Interviewer: The target is acyl carrier protein from Prosthecobacter: MSDTLNSVVAIIREAVPGAEINPEADGDRSFKELGIDSLDKMSLLLGIQEKWNLEFTEQEIAELNSINDICRKVG

The starting nanobody, numbered sequentially along its chain, is: QVQLQESGGGLVQAGGSLRLSCAASGNIFSLAPVGWYRQAPGKEREFVAAIYRPTIAFYADSVKGRFTISRDNAKNTVYLQMNSLKPEDTAVYYCASIKKDYWGQGTQVTVSS

Co-folded model of the target and the binder:
Amino acid sequence: MSDTLNSVVAIIREAVPGAEINPEADGDRSFKELGIDSLDKMSLLLGIQEKWNLEFTEQEIAELNSINDICRKVG
Amino acid sequence: QVQLQESGGGLVQAGGSLRLSCAASGNIFSLAPVGWYRQAPGKEREFVAAIYRPTIAFYADSVKGRFTISRDNAKNTVYLQMNSLKPEDTAVYYCASIKKDYWGQGTQVTVSS
């Protein structure tokens, strides 16, 4: 989990420059609460898909709304 | 490098339609998602719509059911079809690449009542 969390956070920071993320506090906060809009979310999910060699369905994209959601999905 | 150019704006009466285009130079496939934003005078720029894949798109609540985003990857172009336009849709519309590193210069949409 911690290696997964670190990788997910690194991808988000690359995809959304200037995102202020505290991995220990923000894991269950929604992307909307973190100021990450839908284009930002699409950008970070591309990075996740590339890292883990995945392709998310439309339903999965709709359900992936926090850092911890992604960690549970790829973990 | 990526360059983005919006077009298709103009003056339209409420209830009318416009289609905006965002033409990209470079290989937009490697930058996949493209979004539309708008900014009315005196307001902050706000999200309108984004396209992830040809069949997967997301919309701001205020435009759902009225606006449709699409893309033609062969032309490196993203479209925003705007139907049932309202005066509140009046704004400069911008397209943006992923990471928001590249923005177009904007196209004005004015919806008269």

Designer: Every structure and binding effect here, however believable, is computed rather than measured.

Interviewer: What does P54R, in the nanobody's CDR2, do?

Designer: Predicted binding stays about level, so the starting design remains the baseline. Neither proline nor arginine keeps steady contact with the target, and small shifts elsewhere bring no net gain.

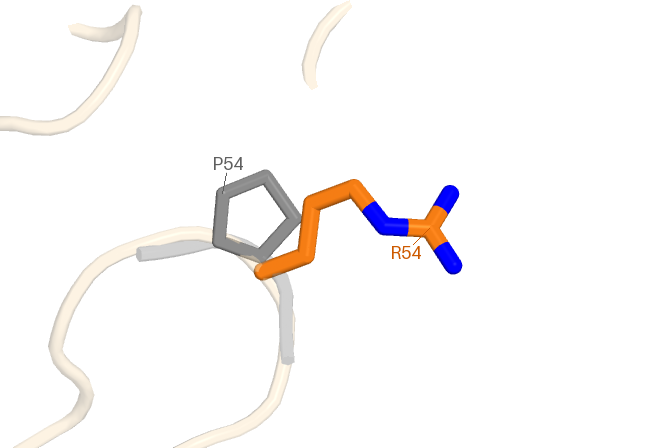
P54R, with no target residue near enough to draw; close-ups show old side chains in gray, new ones in orange and target residues in blue. The close-ups each come from a single predicted structure, whose polar contacts are dashed; some don't hold up in repeat predictions, and the text doesn't count them.

Interviewer: And G35Y, in CDR1?

Designer: Computed binding goes down sharply, and the substitution is dropped. The glycine only grazes target L39, while the tyrosine variant has no reliable bound arrangement. There may be no room for a ring here.

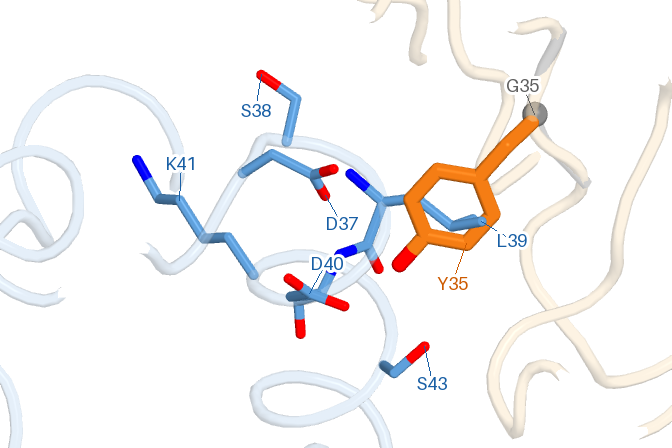
G35Y overlaid on the earlier pose, with target residues D37 to K41 and S43.

Interviewer: How does V34P fare next door?

Designer: It comes out far behind in the prediction. Valine hardly reaches target L39, yet with proline the complex cannot be placed confidently. Proline restricts the backbone and lacks an amide hydrogen, so I suspect it disturbs the nanobody's own structure. Valine stays.

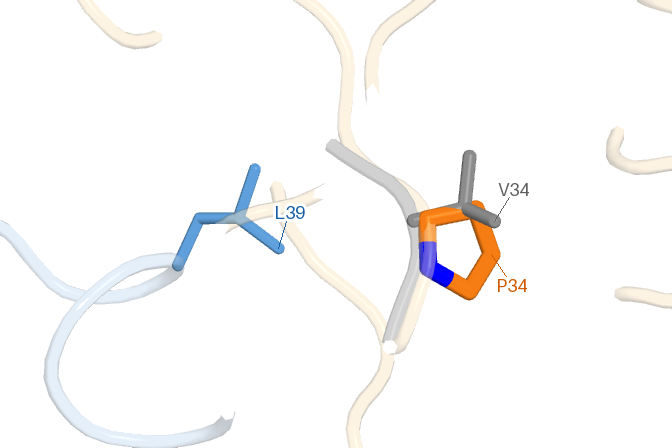
V34P overlaid on the earlier pose, beside target L39.

Interviewer: What about R53K, in CDR2?

Designer: That is predicted to bind better and becomes the baseline. Arginine lies against target E55, forms a salt bridge with it, and hydrogen-bonds to Q49 and the backbone of F56. Lysine keeps just the salt bridge in this model, so the contacts don't explain the gain.

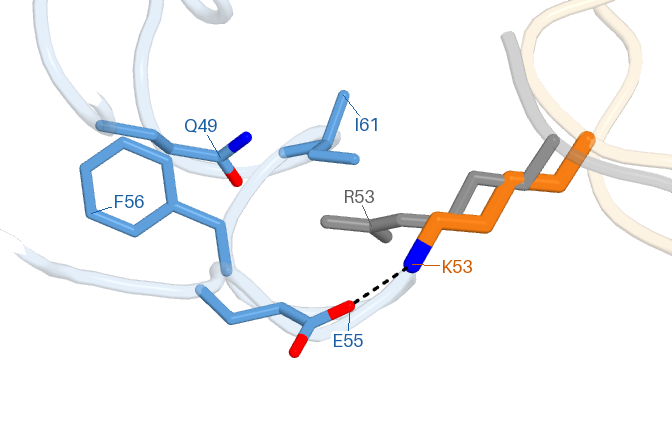
R53K with target Q49, E55, F56 and I61.

Interviewer: What happens with A50R, also in CDR2?

Designer: It scores far below the baseline and is set aside. Alanine nestles against target L39 and M42; with arginine, no dependable pose emerges. A long, charged side chain probably cannot fit against that close, greasy surface.

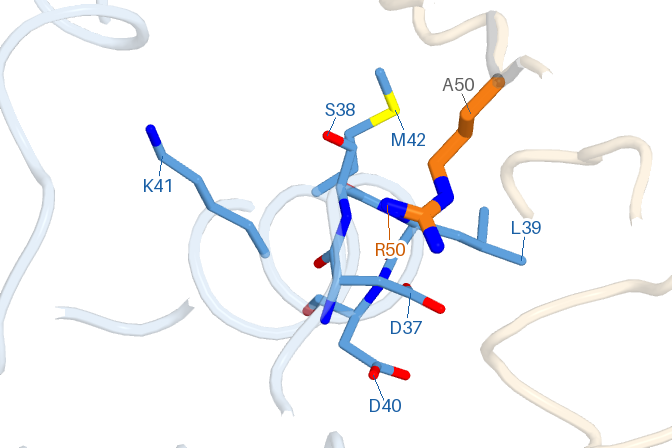
A50R overlaid on the earlier pose, with target residues D37 to M42.

Interviewer: Suppose V34F is paired with K100L, in CDR3?

Designer: The pair is predicted to bind much more weakly, so neither is kept. The binding arrangement becomes uncertain. Leucine cannot replace the lysine's salt bridges to target D37 and D40, and phenylalanine may crowd position 34, but either change could be responsible.

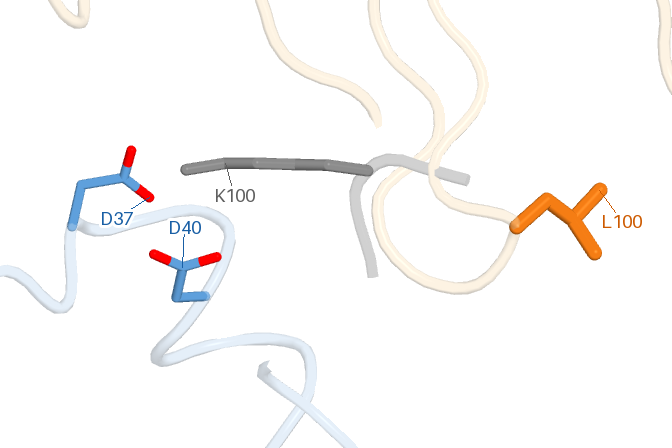
K100L overlaid on the earlier pose, with target D37 and D40.

Interviewer: How does Y52H, in CDR2, compare?

Designer: It comes out behind in the prediction, and tyrosine stays. Tyrosine rests on target M42, L46 and I61 and hydrogen-bonds to Q49. Histidine retains only M42 and L46, suggesting that its smaller, more polar ring covers this hydrophobic patch less well.

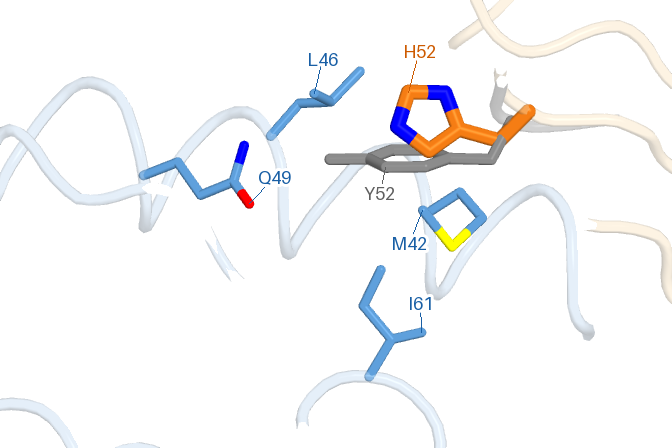
Y52H with target M42, L46, Q49 and I61.

Interviewer: The next step is F58D, in the same loop.

Designer: Computed binding goes up, giving a new baseline. Phenylalanine leans on target S38, M42 and I61. Aspartate gives up M42 and I61 but stays against S38 and hydrogen-bonds to it. The nanobody's A50 also gains contact with S38, and its I56 with I61. A short polar group may suit the serine and let neighbors settle closer.

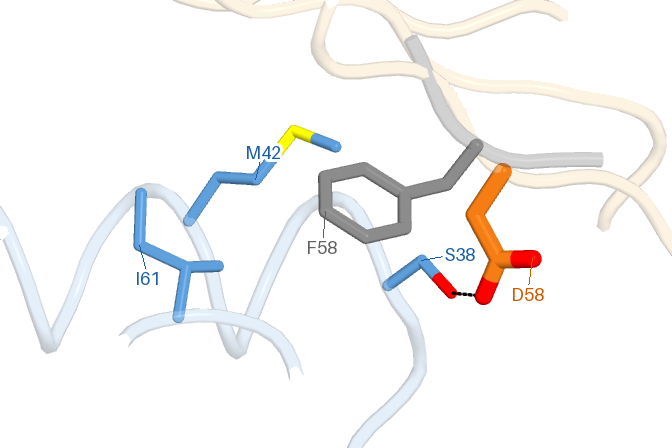
F58D with target S38, M42 and I61.

Interviewer: What about V34M together with Y52W?

Designer: That variant is predicted to bind more tightly, and both substitutions carry forward. Methionine, like valine, merely brushes target L39. Tryptophan keeps the tyrosine's contacts with M42, L46 and I61 and also lies against L45 and Q49, although nanobody P33 loses L46. The broader ring is a plausible cause, but this step cannot separate the two changes.

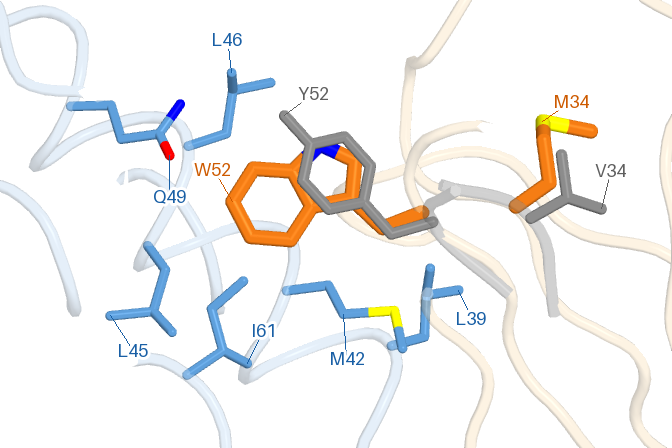
Y52W and V34M with target L39, M42, L45, L46, Q49 and I61.

Interviewer: And I98V, in CDR3?

Designer: It scores above the baseline and takes its place. Both side chains touch target S43, but with valine the backbone of nanobody K99 gains a hydrogen bond to that serine. Trimming a carbon may let the loop sit closer.

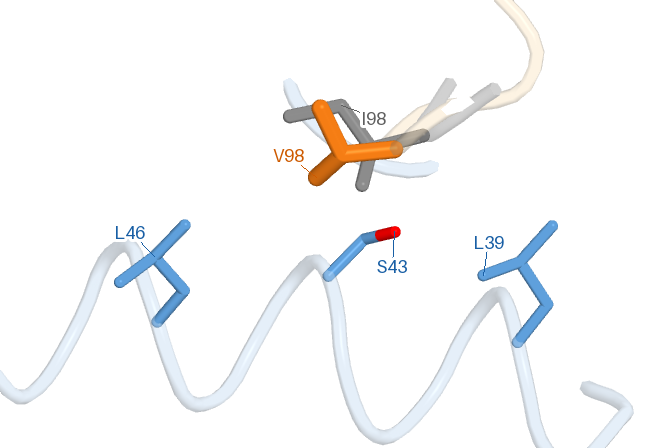
I98V with target L39, S43 and L46.

Interviewer: What comes of combining M34F and A50H?

Designer: Computed binding drops steeply, and both are discarded. Methionine scarcely meets target L39, while alanine fits against S38, L39 and M42; with the two rings, there is no trustworthy pose. Crowding at 50 would echo the arginine result, but F34 also appeared in an earlier losing pair, so blame remains unclear.

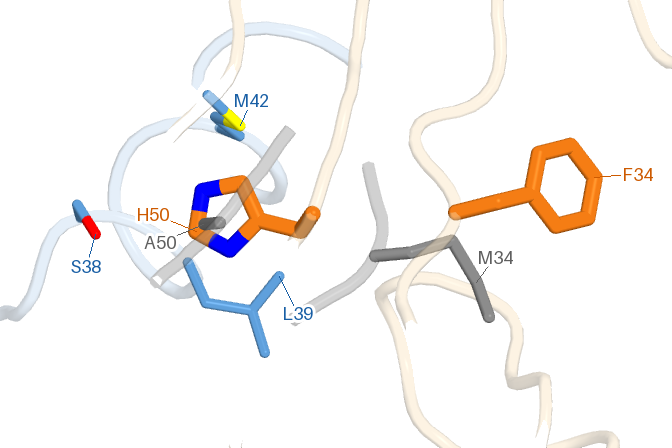
A50H and M34F with target S38, L39 and M42.

Interviewer: Where does W52V land?

Designer: Far behind in the prediction, so tryptophan stays. Of the target residues under the ring, valine reaches only M42. Nanobody K53 also loses the hydrogen bonds to Q49 and the F56 backbone that it makes in the current baseline, and K99 loses its bond to S43, though it gains contact with E14. The large ring appears to steady the wider interface.

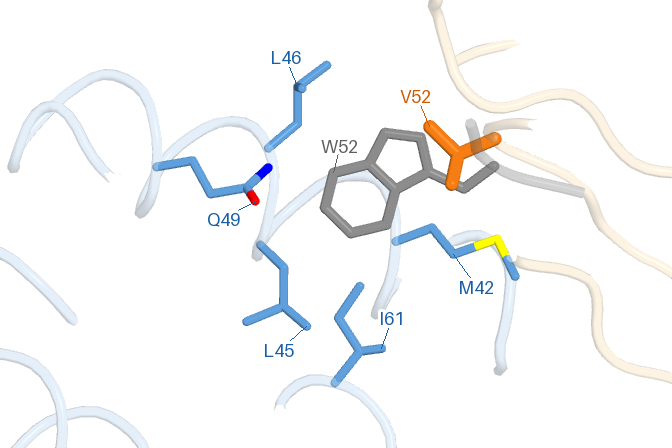
W52V with target M42, L45, L46, Q49 and I61.

Interviewer: What if K53R restores the original arginine?

Designer: It scores about the same, and lysine is retained. Either residue now forms the salt bridge with target E55 and hydrogen-bonds to Q49 and the F56 backbone. Lysine's earlier advantage seems to depend on the surrounding design.

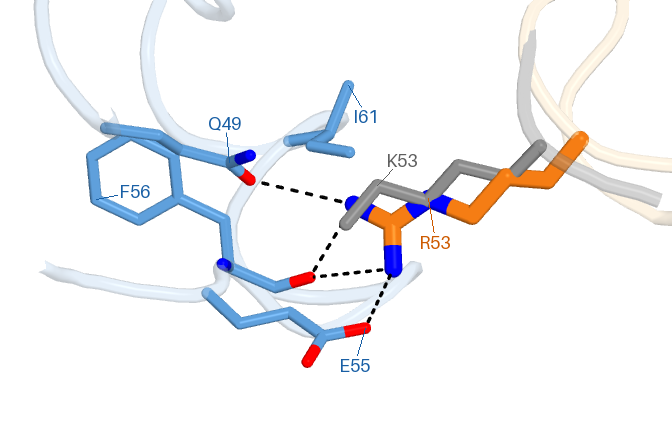
K53R with target Q49, E55, F56 and I61.

Interviewer: How about K99N, in CDR3?

Designer: Computed binding is essentially unchanged, as is the baseline. Asparagine loses the salt bridge to target E14 but keeps the contact with A15 and the backbone hydrogen bond to S43. That charge pair apparently contributes little.

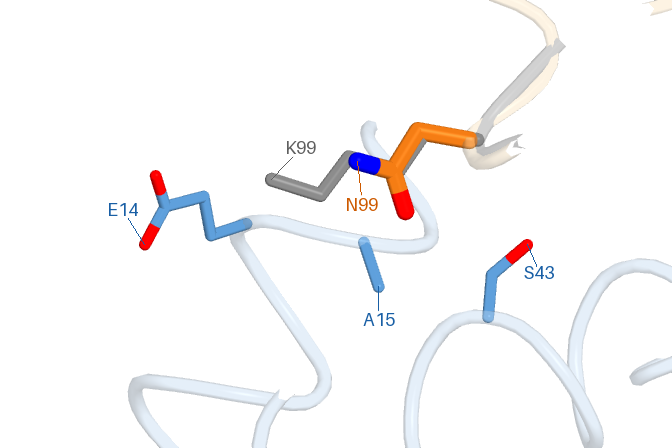
K99N with target E14, A15 and S43.

Interviewer: What does D58S do?

Designer: It comes out roughly even in the prediction, so aspartate remains. Serine is less snug against target S38 but still hydrogen-bonds to it. This suggests that a small polar side chain matters more here than a negative charge.

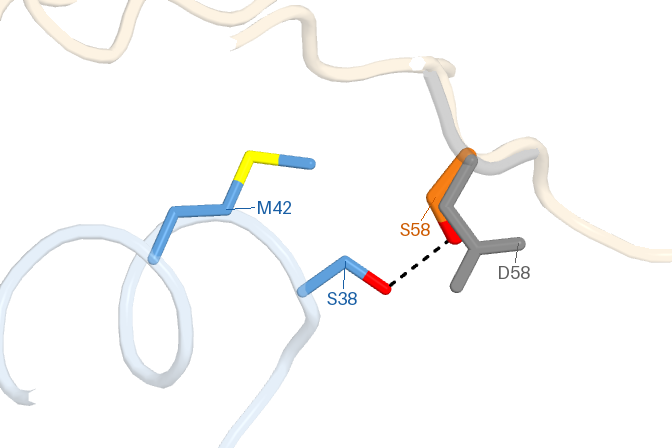
D58S with target S38 and M42.

Interviewer: And K53F?

Designer: It is predicted to bind worse and is not adopted. Phenylalanine makes no lasting target contact, forfeiting the lysine's links to E55, Q49 and the F56 backbone, and nanobody K100 slips off L39. A nonpolar ring offers neither the charge nor the hydrogen-bond donor that this spot seems to favor.

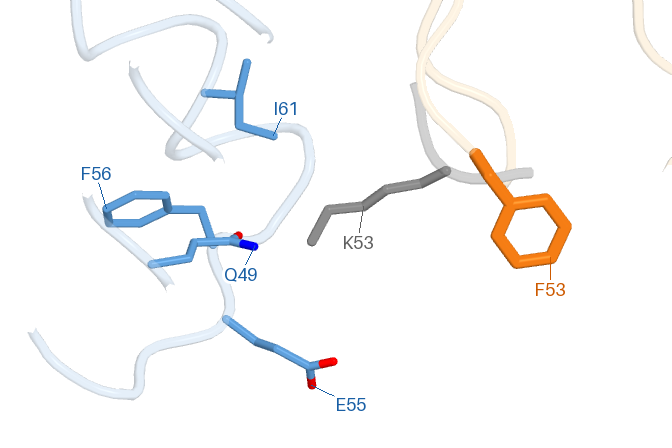
K53F with target Q49, E55, F56 and I61.

Interviewer: Which design is best overall?

Designer: The one carrying V34M, Y52W, R53K, F58D and I98V, which is predicted to bind far better than the start, with a confidently modelled interface: QVQLQESGGGLVQAGGSLRLSCAASGNIFSLAPMGWYRQAPGKEREFVAAIWKPTIADYADSVKGRFTISRDNAKNTVYLQMNSLKPEDTAVYYCASVKKDYWGQGTQVTVSS

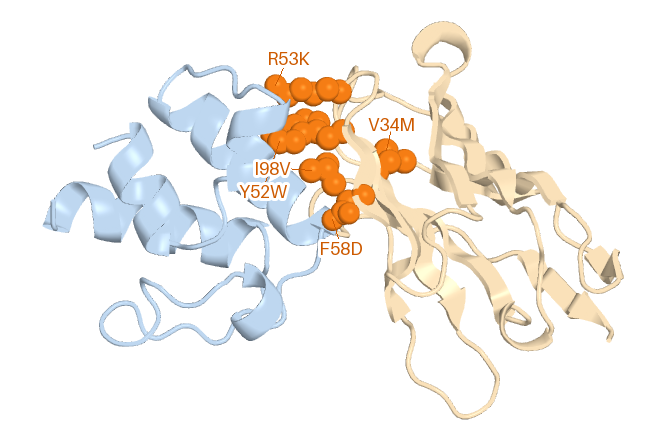
The final complex, with the target in pale blue, the nanobody in pale orange and the side chains that differ from the start as orange spheres.

Interviewer: So what does this target want from a binder?

Designer: The predictions favor a large aromatic side chain at nanobody position 52, covering the target's helical patch of M42, L45, L46, Q49 and I61. Beside it, they favor lysine or arginine at 53, facing E55, Q49 and the F56 backbone. Position 58 does well with a small hydrogen-bonding partner for S38, and valine edges out isoleucine at 98, against S43. The charge at 99 looks dispensable.

Framework Y37 and F47 sit against the target's D37 to L39 stretch, and K100 pairs with D37 and D40, though none of the three is changed on its own. The predictions favor keeping G35 and A50 small, and argue against proline at 34, a smaller side chain at 52 and a nonpolar ring at 53.